Side-chain changes in a nanobody designed against a single-stranded DNA-binding protein

The target, a single-stranded DNA-binding protein from Tumebacillus (possibly one domain of it): MNETLVHVEGILVSDPLSYQSVEEAGEVYLAKIDLRTPLSVGEVELTELFLNLGPNSRGLTNGDRVSVTGVVALRNLITRSGKIRRGGVYQLLVQDVRW

The starting nanobody: QVQLQESGGGLVQAGGSLRLSCAASERTDSINVMGWFRQGPGKEREFAAAIIWRFGDTYYADSVKGRFTISRDNDKNTVYLQMNSLKPDDTAVYYCAASDTGVVILGNYNSGYYYWGQGTQVTVSS

Computed backbone of the complex, before any changes:
Amino acid sequence: MNETLVHVEGILVSDPLSYQSVEEAGEVYLAKIDLRTPLSVGEVELTELFLNLGPNSRGLTNGDRVSVTGVVALRNLITRSGKIRRGGVYQLLVQDVRW
Amino acid sequence: QVQLQESGGGLVQAGGSLRLSCAASERTDSINVMGWFRQGPGKEREFAAAIIWRFGDTYYADSVKGRFTISRDNDKNTVYLQMNSLKPDDTAVYYCAASDTGVVILGNYNSGYYYWGQGTQVTVSS
Repeated sequence: MNETLVHVEGILVSDPLSYQSVEEAGEVYLAKIDLRTPLSVGEVELTELFLNLGPNSRGLTNGDRVSVTGVVALRNLITRSGKIRRGGVYQLLVQDVRW
Repeated sequence: QVQLQESGGGLVQAGGSLRLSCAASERTDSINVMGWFRQGPGKEREFAAAIIWRFGDTYYADSVKGRFTISRDNDKNTVYLQMNSLKPDDTAVYYCAASDTGVVILGNYNSGYYYWGQGTQVTVSS
């Protein structure tokens, strides 16, 4: 199956923070990006999106303007209090990021 | 208003090469992706290649990877598609496309590309 890549440019509106992952071993860093134009995923339009940066923050910080390419997935979020967010959260599984 | 103009199409024998060019009528700081799509006879338009304007990163459809190279001229608002080792299956109208939204799907034609050229025919004979 060929995966479809998505490219977004936007500004981080959060610092990357580590979260326990259900789908990946260990913790992943998530940062929120504000989208200039909504991203359509099926019938859902997203105006904001979590970047899944993998096991490290890659040196990104809140306010960075980034150029990101990756695959969009619906992934579980374990809140920092330990609860699982029902229905998941759309994340961009980052393959390339530049700033 | 951005207008895109392709050039460089034509007839070529299998194994040959062509270089397509696409010039944008005006520079805008908000254009962030340019790319090439193609539509073969009786087929839907499909993604071929894209370049991220700000950093120059490139992306290719599997069917052209290793044979096609997208590039840009930083000074001329122009993108190029170098097509090597052409095959009859590469026969298509090739369209230049551009996005200024910062949100693009790299792999289908409904992916946030809002500016399109008229197309240039590439025909690869046996």

The site lay mainly on the target's strands. The nanobody's CDR3 loop paired backbone to backbone with the target's Leu5, His7 and Glu9 and reached its Thr37 and Leu39. CDR2 covered a patch that included the target's Arg65, Thr69, Asp96 and Arg98. Numbering is sequential along each chain, not by an antibody scheme.

All structures and outcomes came from computer prediction, with nothing measured in a laboratory. Each variant changed the binder and was compared with the working design, the best one up to that point.

With asparagine in place of Asp57, in CDR2, the nanobody should bind much less tightly than the starting design. The aspartate had formed a salt bridge with the target's Arg98, and the variant could not be placed reliably. Losing that charge pair may have been costly in this setting.

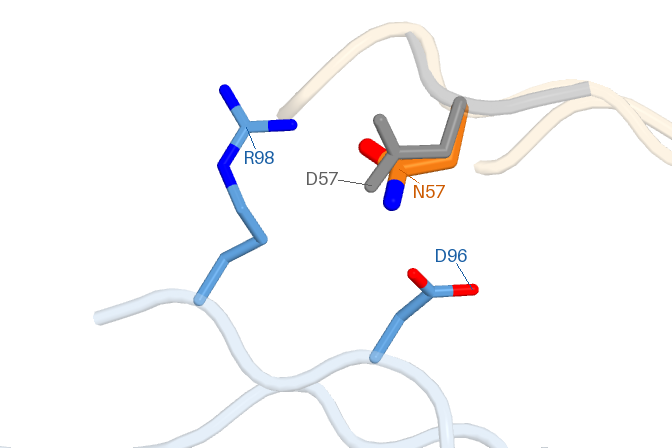
Asparagine (orange) in place of Asp57 (gray), overlaid on the earlier pose with the target's Asp96 and Arg98 (blue). Only one of the repeated predictions is pictured each time, with dashes for its possible hydrogen bonds; the text goes by what most predictions agree on, which may be fewer bonds.

Tyrosine in place of Val104, in CDR3, likely made a looser binder. The valine's backbone had hydrogen-bonded to that of the target's His7, and no dependable binding position emerged without it. Valine favors the extended shape of a strand, which may have supported this pairing.

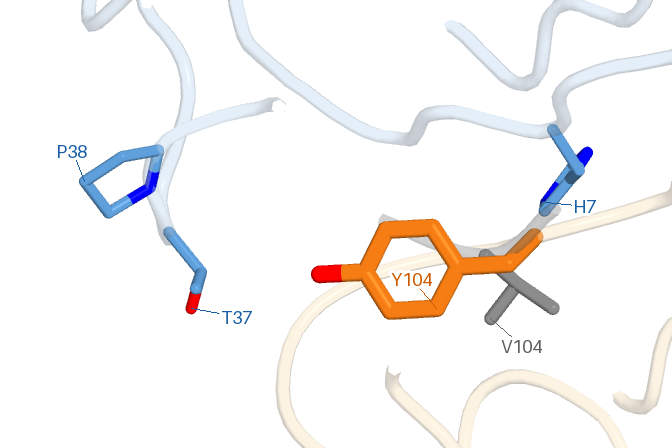
Tyrosine in place of Val104, overlaid on the earlier pose with the target's His7, Thr37 and Pro38.

With serine in place of Thr101 and isoleucine in place of Gly102, both in CDR3, the predicted hold was far looser. The threonine had rested against the target's Thr37, and the glycine had made a backbone hydrogen bond with its Glu9. The new complex was too uncertain to read, and neither change could be blamed alone.

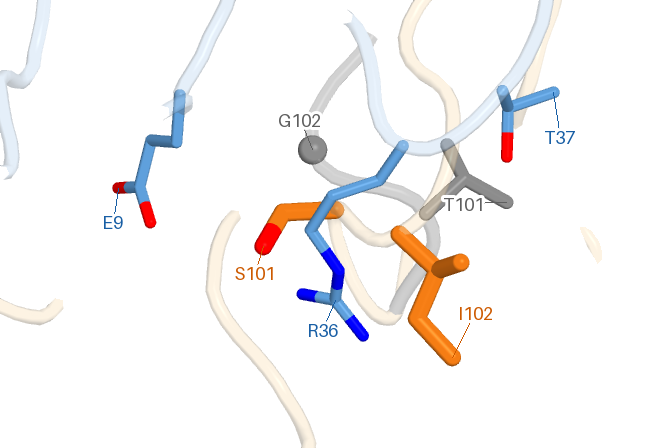
Serine in place of Thr101 and isoleucine in place of Gly102, overlaid on the earlier pose with the target's Glu9, Arg36 and Thr37.

The variant with leucine in place of Ile52, in CDR2, should bind about as well as the working design. Both isomers lay against the target's His7. Nearby, the binder's Phe55 left the target's Trp99, while the target's Asp96 lost its hydrogen bond with the binder's Tyr59 and sat close to the like-charged Asp57 of the binder. These shifts had little net effect, and isoleucine stayed.

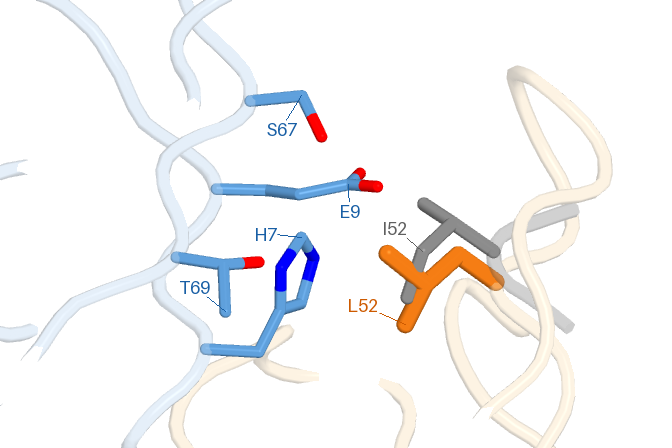
Leucine in place of Ile52, with the target's His7, Glu9, Ser67 and Thr69.

Arginine in place of Gly102 likely made a much looser binder. Pairing a positive charge with the target's Glu9 might seem attractive, but no convincing complex formed in the model. The long side chain probably did not fit where the glycine's backbone had met Glu9.

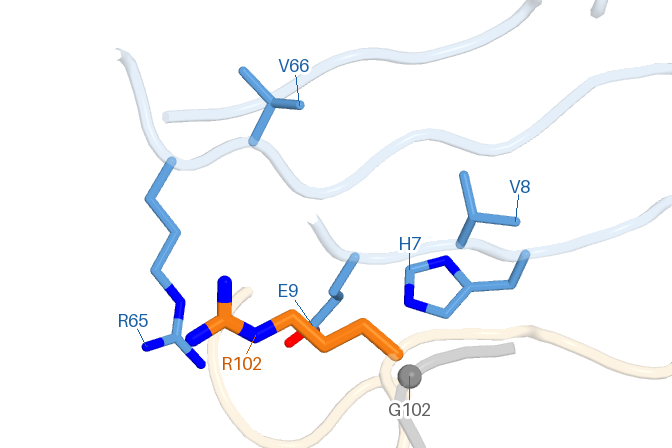
Arginine in place of Gly102, overlaid on the earlier pose with the target's His7, Val8, Glu9, Arg65 and Val66.

With tryptophan in place of Tyr59, in CDR2, and serine in place of Thr101, the predicted hold was firmer, and this became the working design. The tryptophan gave up the tyrosine's hydrogen bonds to the target's Thr69 and Asp96 but spread its larger ring over the target's Leu5, Thr69, Gln95 and Asp96. The serine traded packing on the target's Thr37 for a hydrogen bond to it from the backbone. The binder's Ile105 also reached the target's Leu39, while the binder's Asp57 came close to the target's Asp96. Broader aromatic coverage may have helped, but the two changes shared the credit.

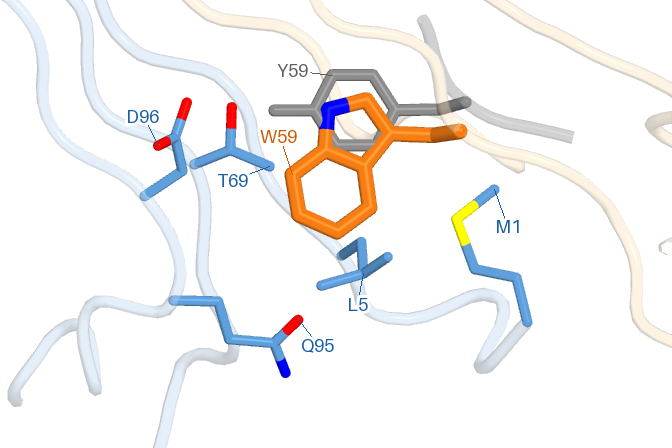
Tryptophan in place of Tyr59, with the target's Met1, Leu5, Thr69, Gln95 and Asp96.

The variant with isoleucine in place of Gly102 and phenylalanine in place of Ile105, in CDR3, should bind much less tightly. Ile102 touched the target's Arg36 but lost the backbone bond to its Glu9. Phe105 kept the target's Leu39 and exchanged its Thr4 for Val6, and the binder's Val103 left the target's Thr37. Together, the bulkier residues seemed to unseat the loop.

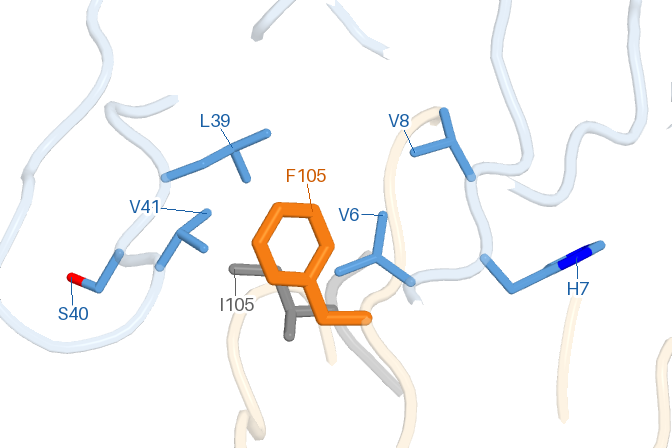
Phenylalanine in place of Ile105, the old binder overlaid on the new pose, with the target's Val6, His7, Val8, Leu39, Ser40 and Val41.

Histidine in place of Val104 likely made a far looser binder. The variant had no trustworthy placement, so the backbone bond to the target's His7 could not be traced. Like tyrosine, histidine put a ring where a compact, branched side chain apparently fitted better.

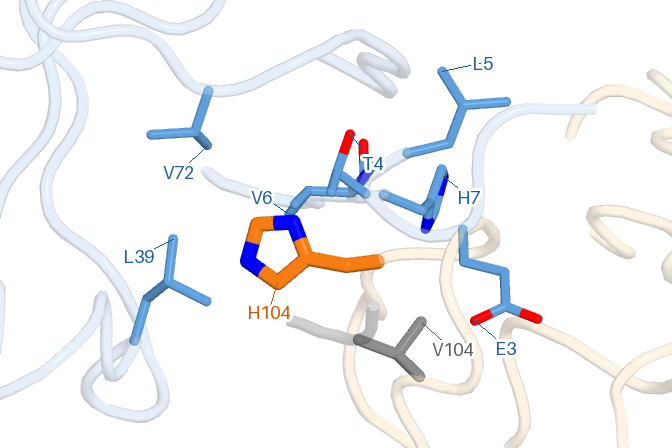
Histidine in place of Val104, overlaid on the earlier pose with the target's Glu3 through His7, Leu39 and Val72.

With proline in place of Val104, the predicted hold was far looser, and the binding position was unresolved. Proline has no backbone NH to donate and bends a strand, so it probably could not reproduce valine's pairing with the target's His7.

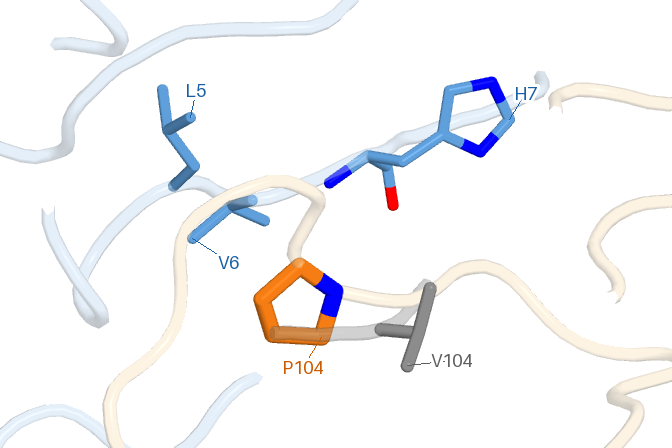
Proline in place of Val104, overlaid on the earlier pose with the target's Leu5, Val6 and His7.

The variant with isoleucine in place of Asp57 should bind much less tightly. The aspartate had been both attracted to the target's Arg98 and close to its like-charged Asp96. Isoleucine could hydrogen-bond to neither through its side chain, which may be why no reliable complex appeared.

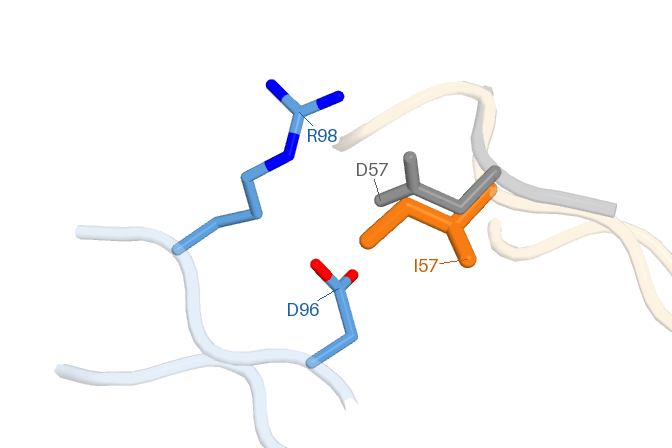
Isoleucine in place of Asp57, overlaid on the earlier pose with the target's Asp96 and Arg98.

Proline in place of Ser101 likely made a much looser binder. The serine's backbone had hydrogen-bonded to the target's Thr37, and the variant's placement was uncertain. Proline's rigid ring may have distorted this stretch of CDR3.

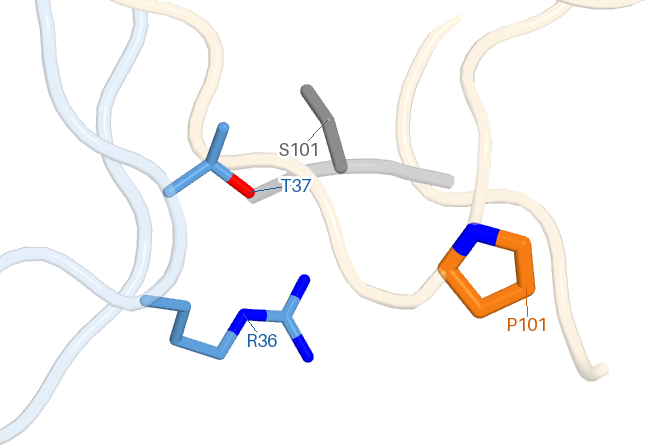
Proline in place of Ser101, overlaid on the earlier pose with the target's Arg36 and Thr37.

With serine in place of Gly102, the predicted hold was firmer, and the change was kept. Serine preserved the backbone bond with the target's Glu9 and added hydrogen bonds to both the side chain and backbone of its Thr37. The binder's Arg54 also gained a salt bridge with the target's Glu9. The position seemed to have room for a small hydroxyl group, though not for arginine.

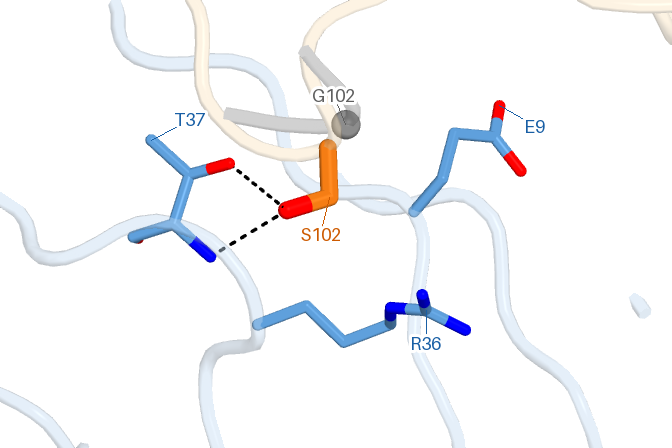
Serine in place of Gly102, with the target's Glu9, Arg36 and Thr37.

Tyrosine in place of Val104, now on this updated working design, should make binding much weaker. Again no dependable complex emerged in which to follow the backbone bond to the target's His7. The intervening changes had apparently made a ring no more welcome here.

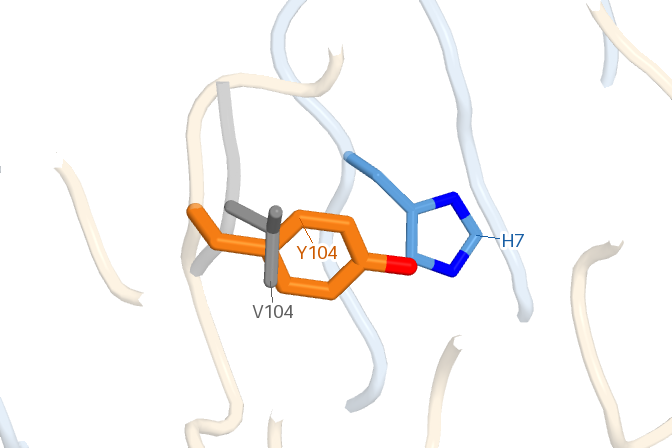
Tyrosine in place of Val104, with the target's His7.

Phenylalanine in place of Arg54, in CDR2, likely made a far looser binder. The arginine had bridged to the target's Glu9 and lain against its Arg65, despite their shared charge. Phenylalanine made no lasting contact, suggesting that arginine's reach and charge outweighed the repulsion.

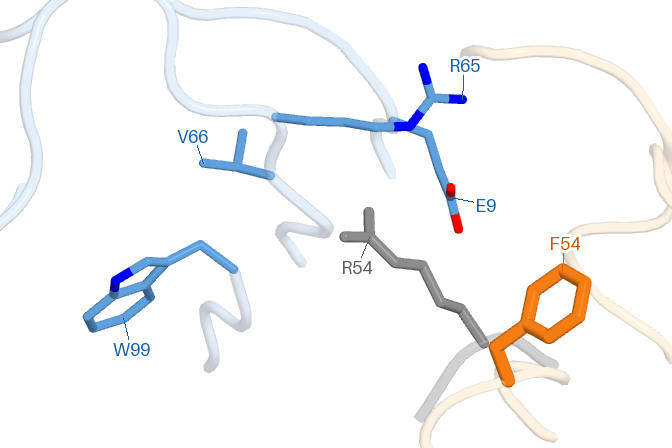
Phenylalanine in place of Arg54, with the target's Glu9, Arg65, Val66 and Trp99.

With valine in place of Ile105, the predicted hold was firmer, and this became the working design. The isoleucine had pressed against the target's Leu39, whereas valine only grazed that residue and the target's Glu3 through Val6. The gains appeared elsewhere: the binder's Gly107 paired backbone to backbone with the target's Glu3, and the backbone of its framework residue Tyr60 bonded to the target's Asn2. A shorter side chain may have let the chains settle closer.

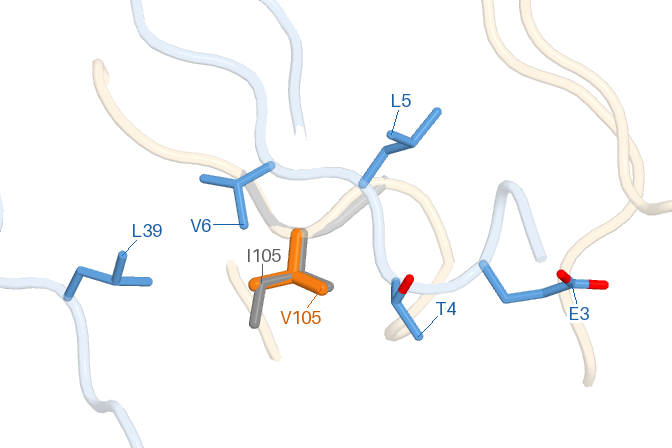
Valine in place of Ile105, with the target's Glu3, Thr4, Leu5, Val6 and Leu39.

The variant with tryptophan in place of Arg54 and histidine in place of Gly107, in CDR3, should bind much less tightly. Arg54 had sat near the target's Arg65, while the tryptophan merely brushed its Arg98. His107 bonded to the backbone of the target's Glu3, replacing the glycine's backbone pairing. The binder's Asp57 lost its salt bridge and its Phe55 left the target's Trp99. New contacts from the binder's Asn32 to the target's His7 and Glu9 evidently did not compensate, and the two changes could not be separated.

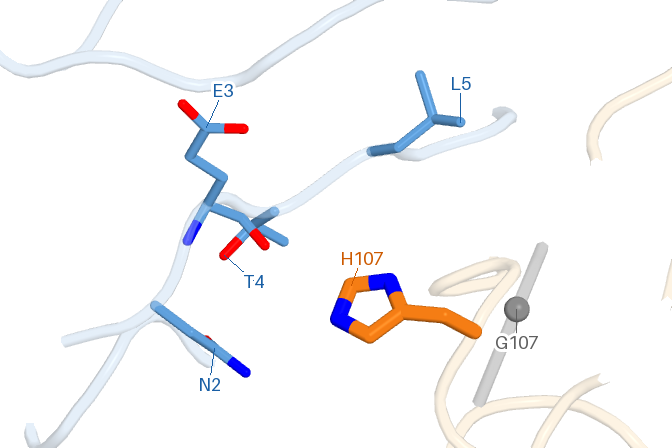
Histidine in place of Gly107, with the target's Asn2, Glu3, Thr4 and Leu5.

Serine in place of Asn32, in CDR1, with isoleucine in place of Ser101, likely made a far looser binder. The asparagine had rested on the target's Glu9, and Ser101 by then only skimmed its Thr37. The variant could not be placed with confidence, and these modest contacts did not explain so large a loss.

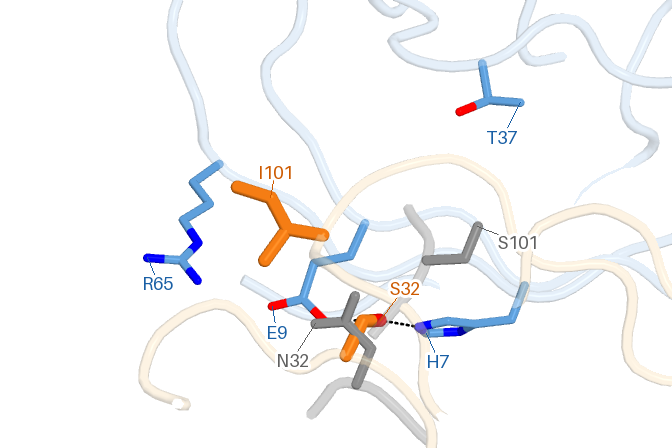
Serine in place of Asn32 and isoleucine in place of Ser101, overlaid on the target's His7, Glu9, Thr37 and Arg65.

With asparagine in place of both Arg54 and Val105, the predicted hold was far looser. Asn54 found no stable partner where arginine had approached the target's Arg65, and Asn105 only grazed the target's Thr4, Leu5 and Val6. Despite some new packing elsewhere, the binder's Gly107 lost its bond to the target's Glu3 and its Phe55 left the target's Trp99. Either change could have been responsible.

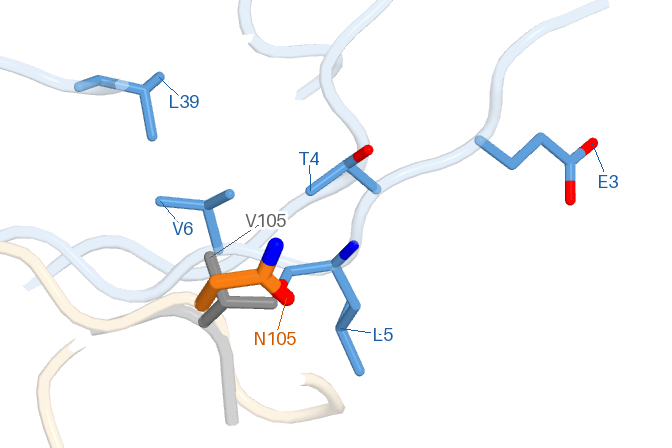
Asparagine in place of Val105, with the target's Glu3, Thr4, Leu5, Val6 and Leu39.

The variant with asparagine in place of both Asp57 and Tyr114, the latter in CDR3, should bind more tightly, and both changes were kept. Asn57 gave up the salt bridge but still lay against the target's Arg98, and it hydrogen-bonded to the target's Asp96 where there had been like charges. The binder's Val103 regained the target's Thr37. Position 114 had no lasting target contact before or after, though an indirect effect remained possible. Asn57 alone had fared badly in the starting design, so its value probably depended on context, perhaps on the closeness to Asp96 that arose later.

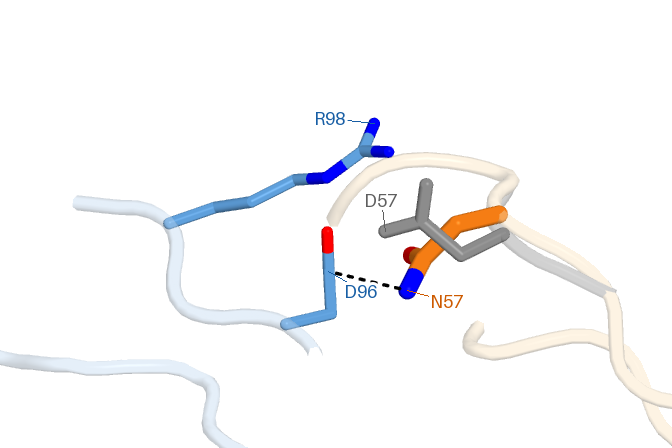
Asparagine in place of Asp57, with the target's Asp96 and Arg98.

That variant was the best overall, with a confidently modelled interface and far better predicted binding than the start. It carried the new residues Asn57, Trp59, Ser101, Ser102, Val105 and Asn114.

The final nanobody: QVQLQESGGGLVQAGGSLRLSCAASERTDSINVMGWFRQGPGKEREFAAAIIWRFGNTWYADSVKGRFTISRDNDKNTVYLQMNSLKPDDTAVYYCAASDSSVVVLGNYNSGYNYWGQGTQVTVSS

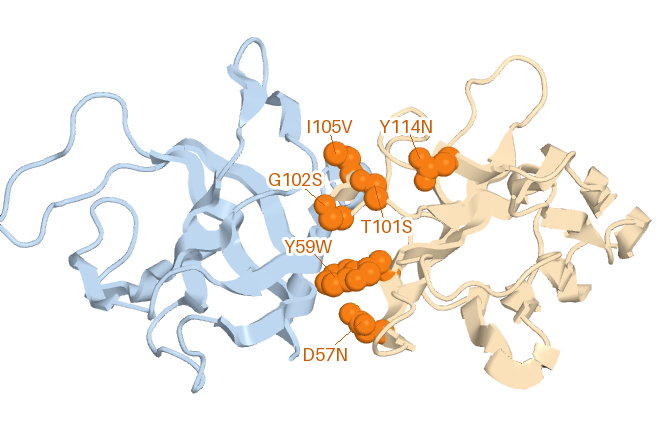
The final complex, with the target pale blue, the binder pale orange and the side chains that differ from the start as orange spheres.

For this target, the predictions favored a CDR3 whose backbone paired with the target's Glu9, His7, Leu5 and Glu3 through binder positions 102, 104, 106 and 107. That loop did best with a small hydrogen-bonding serine at 102, valine at 104 and a short hydrophobic residue at 105, while its Val103 covered the target's Leu35, Thr37 and Leu39. Proline at 101 or 104, rings at 104 and bulk at 102 were disfavored.

In CDR2, the predictions favored keeping arginine at 54, beside the target's Glu9 and Arg65, and every variant that replaced it fell sharply. Position 52 accepted isoleucine or leucine against the target's His7. The best design had aromatic rings at 55 and 59, over the target's Arg98 and Trp99 and its Leu5 and Thr69 respectively. Position 57 called for a polar side chain beside the target's Asp96 and Arg98, with hydrophobic isoleucine disfavored and the choice between aspartate and asparagine apparently depending on the rest of the design.